# Nanobody design against an ArsR family transcriptional regulator

The target was an ArsR family transcriptional regulator from Coriobacteriia.

Target sequence: MAETHMTNGCGCKIANDDTLRAHLANDDVVYSATQIFDALSDSTRFQILGVLVLGEKSVSDLQEVCHVSQSAISHQLRLLRDRGLVNARRDGQRMIYSLADEHVEQLLRVGLSHAAEDARPE

Starting nanobody, numbered sequentially along the chain: EVQLVESGGGLVQPGGSLTLSCAASGFTISGYIMAWYRQAPGKKRELVAFIFSDGFPFYMDSVKGRFTISRDNAKNSVYLQMNSLRAEDTAVYYCAAHRRSQRDASWGQGTLVTVSS

The predicted pose of the binder on its target:
């Protein structure tokens, strides 16, 4: 009988088949994952996350780049924060937003990479 | 000394095309996210597009489908192909280099693009 060994290391390895099966059987994890993808399905939220790849931004910075009202950008940032896609910190009277972790950048990158494959003319 | 030098700007008619280039010296772009920004007169600087270190691009909605960003790490250069240009694209275009965890970016001096009949 072969023993399955999961190793946490630096680098490319994320999860094996047993870890994935455990996550799929966990209704809370699956629900949370669906909420993350729902948050990514909006063009404005996708753009906010894309801008944050370049570094942390204040609300006013994001408002300028995305050309939306302050109330609209604040609503989108709240939704992104509730889904764990961005973090917020206070800097004086300003709120500064950043991507939650490298996984969010990877979600954007994989989505773009996959879409580019479908756009190939052949 | 770290430098980014933009070139390729000029006067073009609406519907026309231009290719902007950004040559980097004093560092290698291979570890950086490279971006194009623009600043129209009387407006603040805005993001146009960026490209991850492995070559995957991201575009703001205002330019999606019309502009193409690319990088050539061997030539230490980044490009912006601009097609279907509109009067609203008139701006000084800046190249920038972003390291993932850095607040500050390295900036070029800019190249002027004027879209006018």

All structures and outcomes here were predicted by a model, and none was tested experimentally.

## F50L and F58N

Changing two CDR2 residues, F50L and F58N, gave a predicted loss against the starting design. The binder's Phe50 had rested on target Gly50, Val53 and Leu54, and its Phe58 on target Phe46, Gln47, Gly50 and Leu112. With a smaller leucine and a polar asparagine, the model could not place the nanobody reliably. This mostly nonpolar patch probably needed one or both rings. The starting sequence remained the working design.

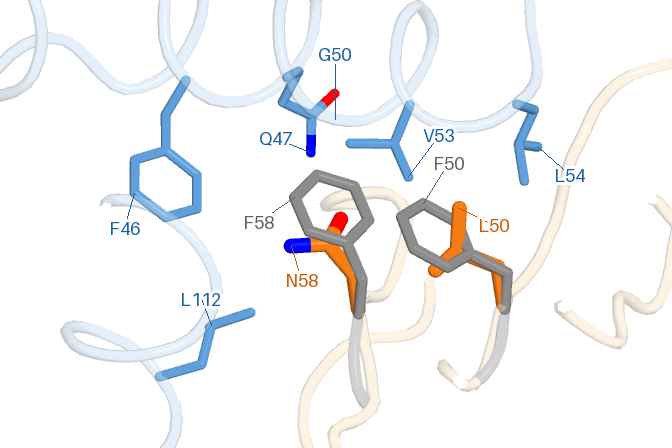
F50L and F58N are overlaid on the earlier design's pose, with old side chains in gray, new ones in orange, and target Phe46, Gln47, Gly50, Val53, Leu54 and Leu112 in blue. In every panel, a dashed line is a polar contact in that particular model; only those that persist from model to model count as bonds in the text.

## D54G and R103K

The variant with D54G in CDR2 and R103K in CDR3 ranked worse. Binder Asp54 had formed a salt bridge with target Arg109, whereas binder Arg103 only grazed target Glu56. No dependable binding arrangement emerged. Glycine removes the charge and loosens the backbone, so I suspected it more than the conservative lysine, although the two were not tested separately.

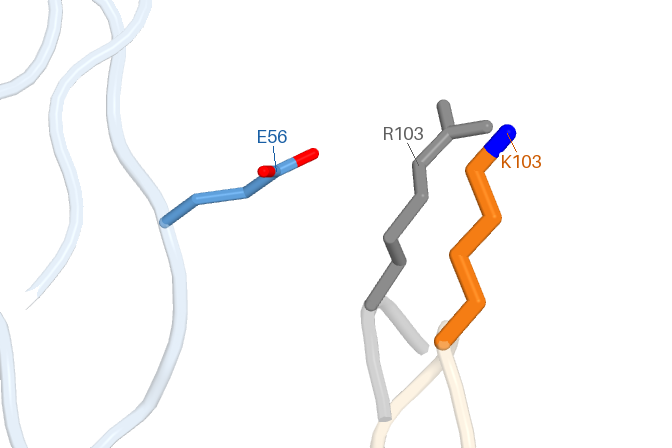
R103K is shown near target Glu56, with the variant laid onto the earlier design's pose.

## F50W and F52R

With F50W and F52R in CDR2, the nanobody was less likely to bind, by the model. Its Phe50 had covered target Gly50, Val53 and Leu54, while its Phe52 lay against target Val53, Glu105 and Arg109. Tryptophan may have crowded the first site, and arginine may have been repelled by target Arg109 at the second. The variant's placement was too uncertain to confirm either idea.

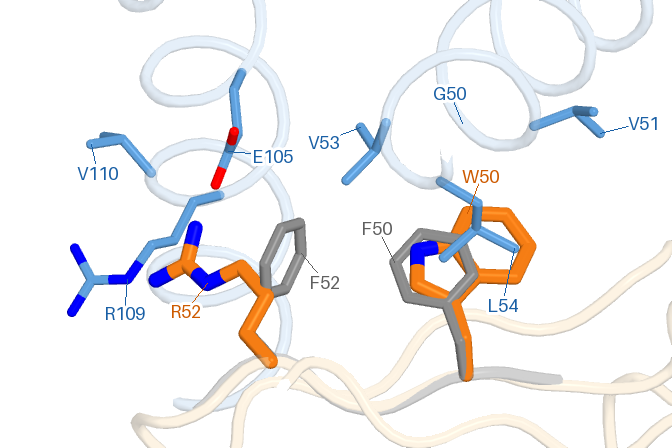
F50W and F52R are superimposed on the earlier pose beside target Gly50, Val51, Val53, Leu54, Glu105, Arg109 and Val110.

## D54N and Y59F

The CDR2 pair D54N and Y59F was predicted to be harmful. Binder Tyr59 had no consistent contact with the target, but binder Asp54 had paired with target Arg109. Asparagine keeps roughly the shape of aspartate without its charge, so losing the salt bridge could explain why no convincing complex formed. An indirect effect of removing the tyrosine hydroxyl also remained possible.

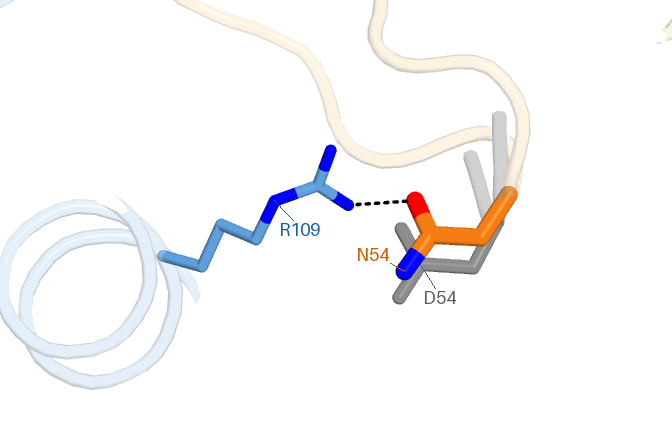
D54N is shown beside target Arg109.

## F58L

On its own, F58L in CDR2 was inferior by the score. The binder's ring had contacted target Phe46, Gln47, Gly50 and Leu112, and the leucine variant had no well-defined position on the target. Hydrophobicity alone was apparently insufficient. A glycine leaves a shallow hollow on a helix, and a flat ring may have covered the one at target Gly50 better than a shorter, branched side chain.

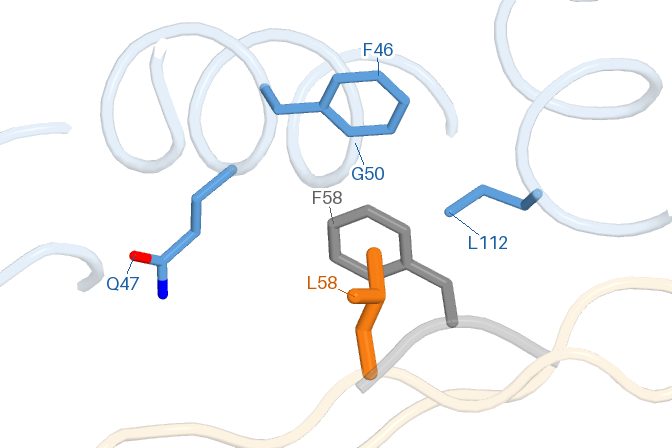
F58L appears among target Phe46, Gln47, Gly50 and Leu112.

## F52R

The single CDR2 change F52R ranked worse than the working design. It removed the ring that had leaned on target Val53, Glu105 and Arg109, and left the docking uncertain. Arginine could in principle have paired with target Glu105, but the neighboring positive charge and the loss of a broad nonpolar face probably outweighed any such benefit.

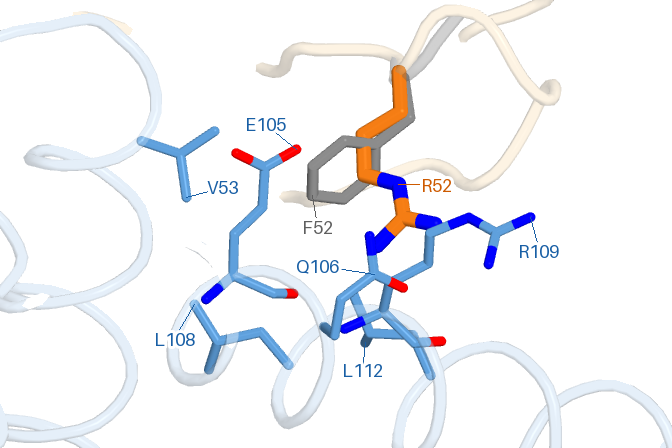
F52R is laid onto the earlier pose with target Val53, Glu105, Gln106, Leu108, Arg109 and Leu112.

## F52W

At the same CDR2 position, F52W produced a large predicted gain. Binder Trp52 kept the contacts with target Val53, Glu105 and Arg109, reached target Leu112, and formed a hydrogen bond to Glu105. The indole probably suited this mixed surface because it offered both a wider ring for packing and an NH donor for the carboxylate.

Elsewhere, binder Lys44 gained a salt bridge with target Asp61, and binder Arg100 came to rest against target Glu102. Binder Glu46 lost its hydrogen bond to target His67, and binder Phe58 lost contact with target Gln47. This variant became the working design.

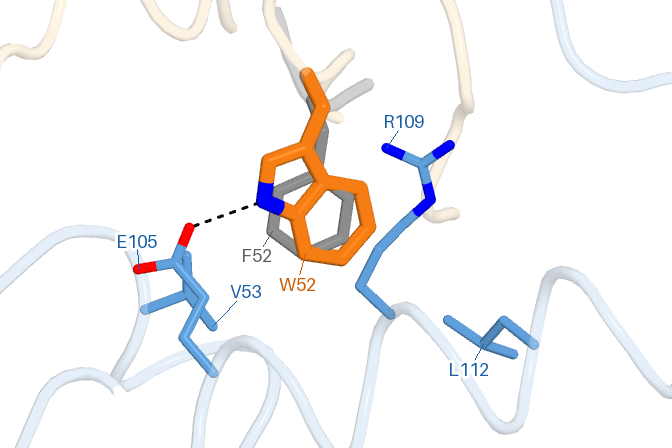
F52W is shown with target Val53, Glu105, Arg109 and Leu112.

## F50L and W52F

Combining F50L with the reversion W52F in CDR2 ranked far worse. Binder Phe50 had been touching target Val53 and Leu54, while binder Trp52 supplied broad packing and the hydrogen bond to target Glu105. Both side chains shrank, and the model found no trustworthy pose. Undoing the tryptophan probably explained much of the loss, leaving the leucine's share unknown.

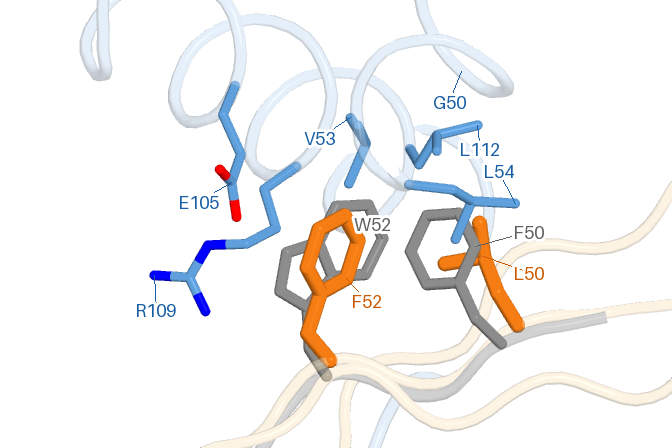
F50L and W52F appear with target Gly50, Val53, Leu54, Glu105, Arg109 and Leu112.

## R103P

R103P in CDR3 was predicted to be harmless, ranking about level with the working design. Neither the arginine nor the proline made a persistent contact with the target. That may be why the loop tolerated both a lost charge and a more restricted backbone. The change was not carried forward.

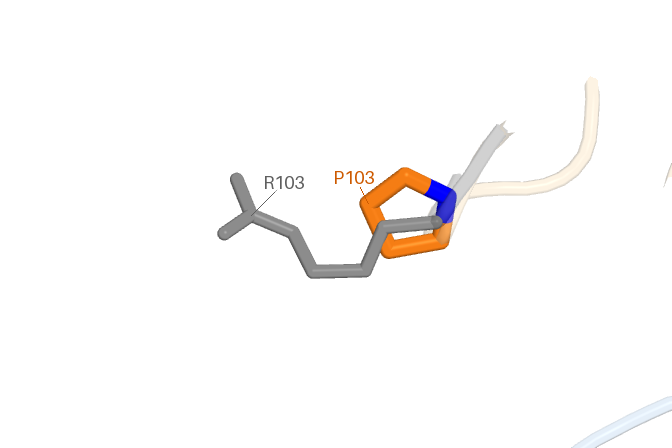
R103P is shown with no target residue close enough to be drawn.

## W52F and R100L

A variant carrying W52F in CDR2 and R100L in CDR3 was much less likely to bind, by the model. Binder Arg100 had formed salt bridges with target Glu102 and Glu105, and binder Trp52 had donated a hydrogen bond to the same Glu105. Neither replacement could provide those polar interactions, which plausibly explained the lack of a reliable complex. The cost of R100L alone was not established.

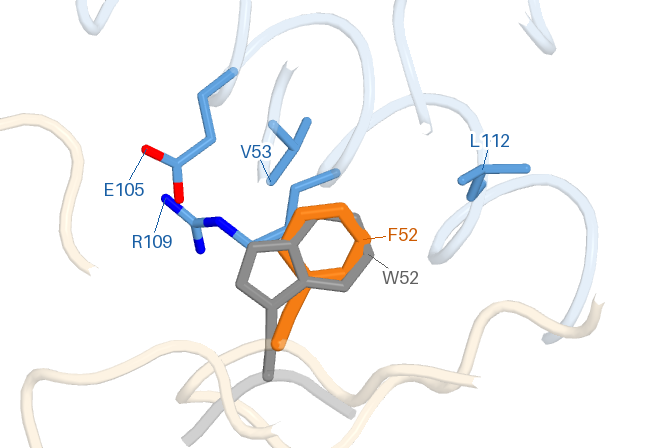
W52F is shown against target Val53, Glu105, Arg109 and Leu112.

## F56L and A105P

Together, F56L in CDR2 and A105P in CDR3 were superior by the score. Binder Phe56 had contacted target Arg109, Leu112, Ser113 and Ala116, and leucine kept all but Ala116. Binder position 105 had no lasting target contact before or after, and the salt bridge from binder Lys44 to target Asp61 disappeared.

These contacts did not explain the improvement. Leucine may have fitted the helix more comfortably, or proline may have steadied CDR3, but neither change was isolated. Both entered the working design alongside F52W.

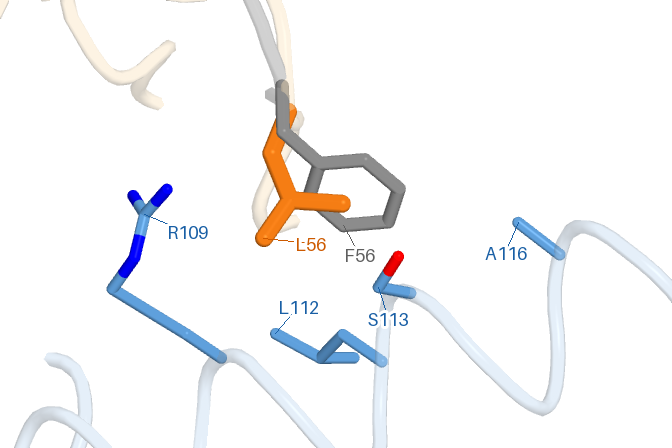
F56L appears beside target Arg109, Leu112, Ser113 and Ala116.

## F50Y and H98A

F50Y in CDR2 plus H98A in CDR3 brought a large predicted loss. Binder Tyr50 retained the contacts with target Gly50, Val53 and Leu54 and added a hydrogen bond to that glycine's backbone. Meanwhile, binder Ala98 hardly reached target Leu54, which the histidine had pressed against. Burying a hydroxyl may have cost more than the new bond returned, or uncovering the leucine may have done the damage.

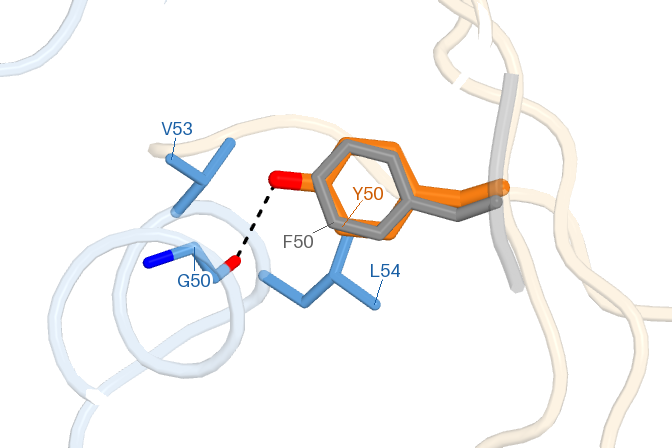
F50Y is shown with target Gly50, Val53 and Leu54.

## I33M and W52Q

The changes I33M in CDR1 and W52Q in CDR2 were predicted to be very harmful. Binder Ile33 had touched target Leu54, and binder Trp52 had covered target Val53, Arg109 and Leu112 while bonding to Glu105. The variant could not be docked with confidence. Glutamine can donate a hydrogen bond but lacks the indole's surface, making it a likely culprit, though the flexible methionine may have contributed.

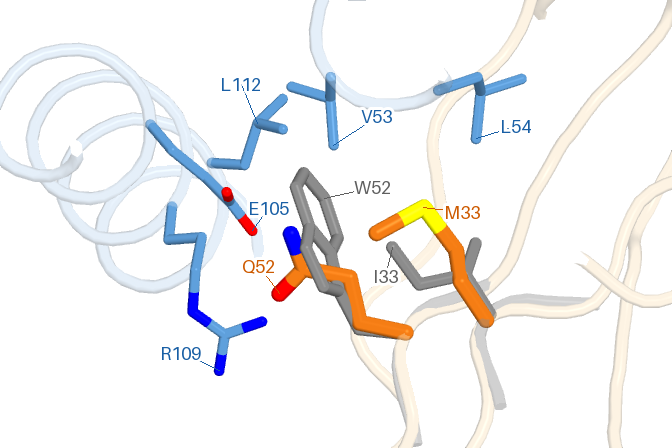
I33M and W52Q are overlaid on the earlier pose with target Val53, Leu54, Glu105, Arg109 and Leu112.

## I33V and W52F

Pairing I33V in CDR1 with W52F in CDR2 ranked far worse. Binder Val33 still reached target Leu54. Binder Phe52 lay against target Val53, Glu105 and Arg109, but without tryptophan's hydrogen bond or its contact with target Leu112. Binder Asp61 also lost a backbone hydrogen bond to target Gln47. The result mirrored the gain from F52W alone, suggesting that the reversion mattered, without clearing the valine.

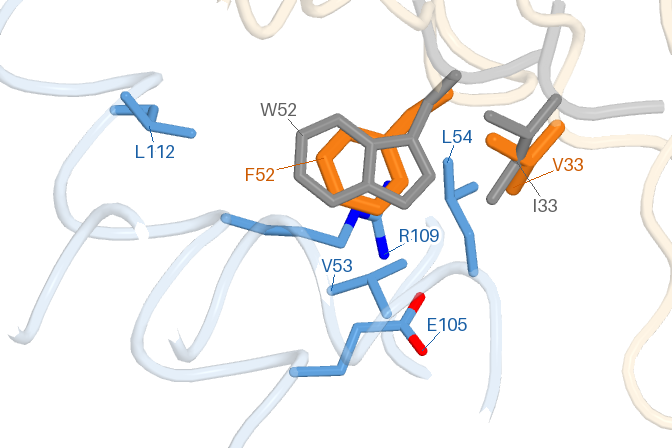
I33V and W52F appear among target Val53, Leu54, Glu105, Arg109 and Leu112.

## F50I

By the score, F50I in CDR2 was far inferior to the working design. Where phenylalanine had spanned target Gly50, Val53 and Leu54, isoleucine touched only Leu54, and binder Ile33 lost its own contact with that leucine. This single change suggested that the site needed the reach and flatness of the ring, which a side chain branching close to the backbone could not supply.

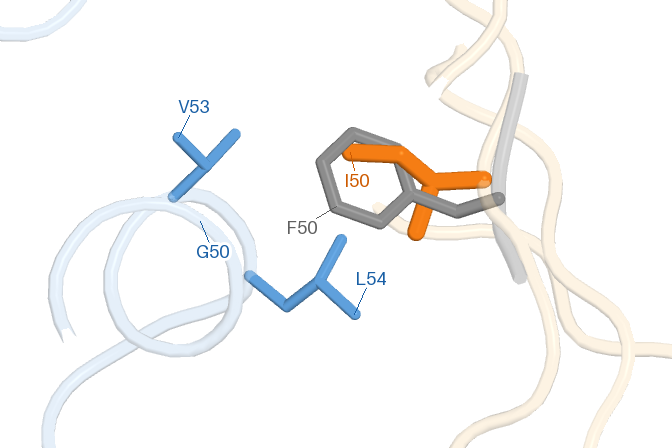
F50I is shown next to target Gly50, Val53 and Leu54.

## L56Y

L56Y in CDR2 made binding much less likely, by the model. Tyrosine kept the contacts with target Leu112 and Ser113 and formed hydrogen bonds to their backbones, but gave up leucine's contact with target Arg109. Binder Met60 also lost contact with target Val65. Backbone groups in a helix usually have hydrogen-bond partners already, so the new bonds may have offered little in return for the lost packing.

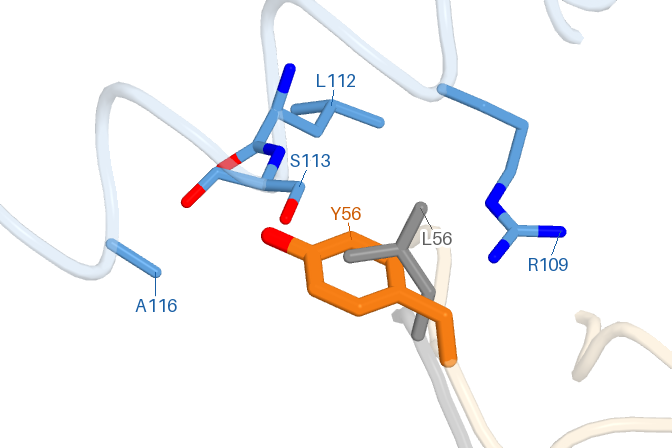
L56Y appears with target Arg109, Leu112, Ser113 and Ala116.

## F58Y

Adding a hydroxyl in CDR2 through F58Y caused a large predicted loss. The ring stayed on target Phe46 and Gly50 and reached target Leu112, and the tyrosine formed a hydrogen bond to the Phe46 backbone. In the nearby framework, however, binder Met60 lost target Val65, and binder Asp61 lost both its packing and its backbone hydrogen bond with target Gln47. Accommodating the hydroxyl may have displaced this stretch of the nanobody.

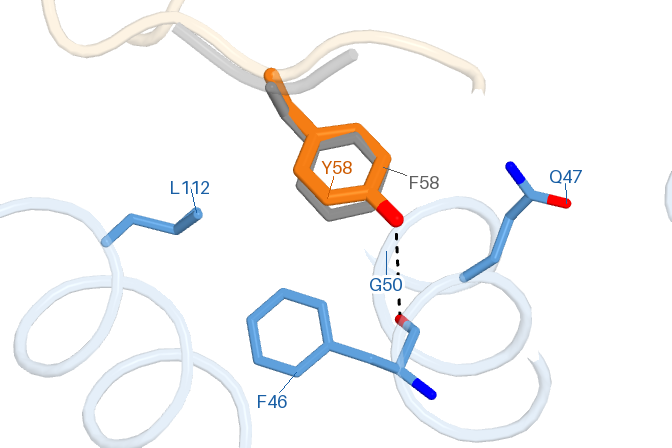
F58Y is shown among target Phe46, Gln47, Gly50 and Leu112.

## D54Q and F58I

The CDR2 variant with D54Q and F58I ranked much worse. Binder Asp54 had paired with target Arg109, and binder Phe58 had sat on target Phe46 and Gly50. With the charge and the ring both gone, the model settled on no credible arrangement. Either change could have been responsible, since earlier replacements at both positions had also accompanied losses.

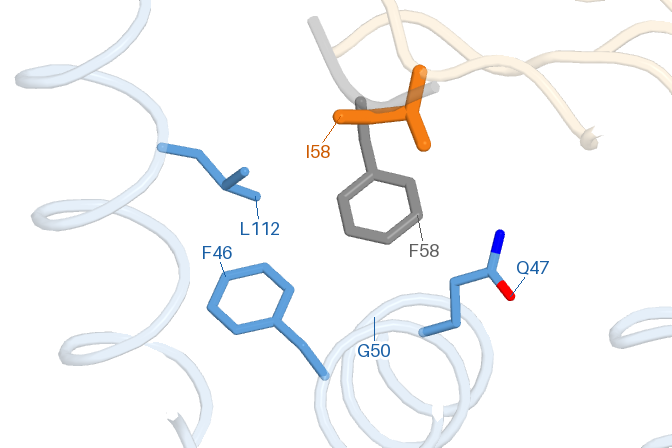
F58I appears beside target Phe46, Gln47, Gly50 and Leu112.

## F58V and R100P

F58V in CDR2 with R100P in CDR3 was predicted to be strongly harmful. Valine was probably too short to replace the ring on target Phe46 and Gly50. Proline could not maintain arginine's salt bridge with target Glu105 and may also have reshaped the loop. The binding geometry was unresolved, and the two effects could not be separated.

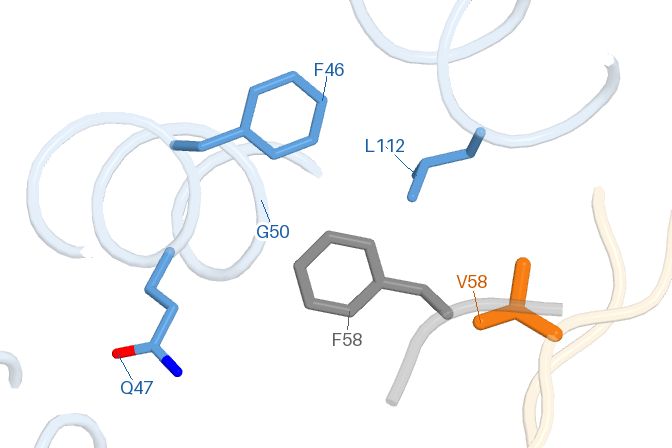
F58V is shown with target Phe46, Gln47, Gly50 and Leu112.

## The resulting design and what the predictions favored

The best design carried F52W, F56L and A105P. It ranked far better than the start, and its interface was predicted with confidence.

Final sequence: EVQLVESGGGLVQPGGSLTLSCAASGFTISGYIMAWYRQAPGKKRELVAFIWSDGLPFYMDSVKGRFTISRDNAKNSVYLQMNSLRAEDTAVYYCAAHRRSQRDPSWGQGTLVTVSS

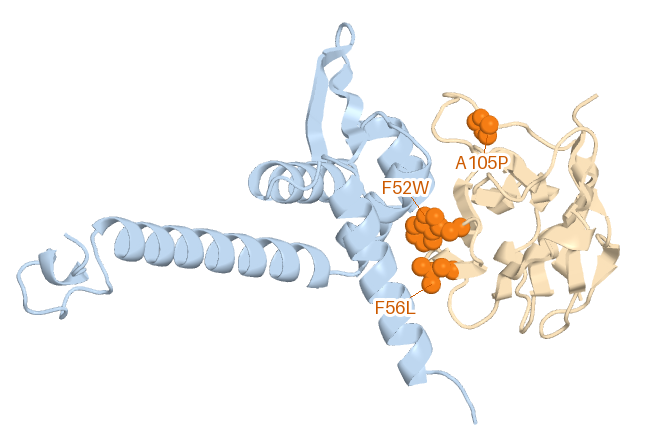
The whole final complex shows the target in pale blue and the binder in pale orange, with the side chains changed by F52W, F56L and A105P as orange spheres.

The predictions favored an aromatic CDR2 laid across the target's helices. The clearest preferences, each supported by a single change, were for tryptophan at binder position 52 and phenylalanine at 50 and 58. The tryptophan covered target Val53, Arg109 and Leu112 while bonding to Glu105, and the phenylalanines flanked target Gly50. Leucine suited binder position 56, although its gain came jointly with A105P.

Around that core, binder Ile33, Leu47 and His98 surrounded target Leu54. The binder's framework also supplied Met60 against target Gln47, Val51 and Val65, and Asp61 for hydrogen bonds to target Ser43 and Gln47. Salt bridges joined binder Lys44, Asp54 and Arg100 to target Glu64, Arg109 and Glu105, respectively. Keeping those charges looked sensible, though the lysine was never varied and the other two were changed only in pairs with other residues.

The predictions argued against aliphatic replacements at binder positions 50 and 58, against trading away the indole at 52, and against tyrosine at 56 or 58, and possibly 50. Every variant that introduced a tyrosine gained hydrogen bonding to the target's backbone yet ranked far worse, so the model favored well-fitted nonpolar side chains at those sites.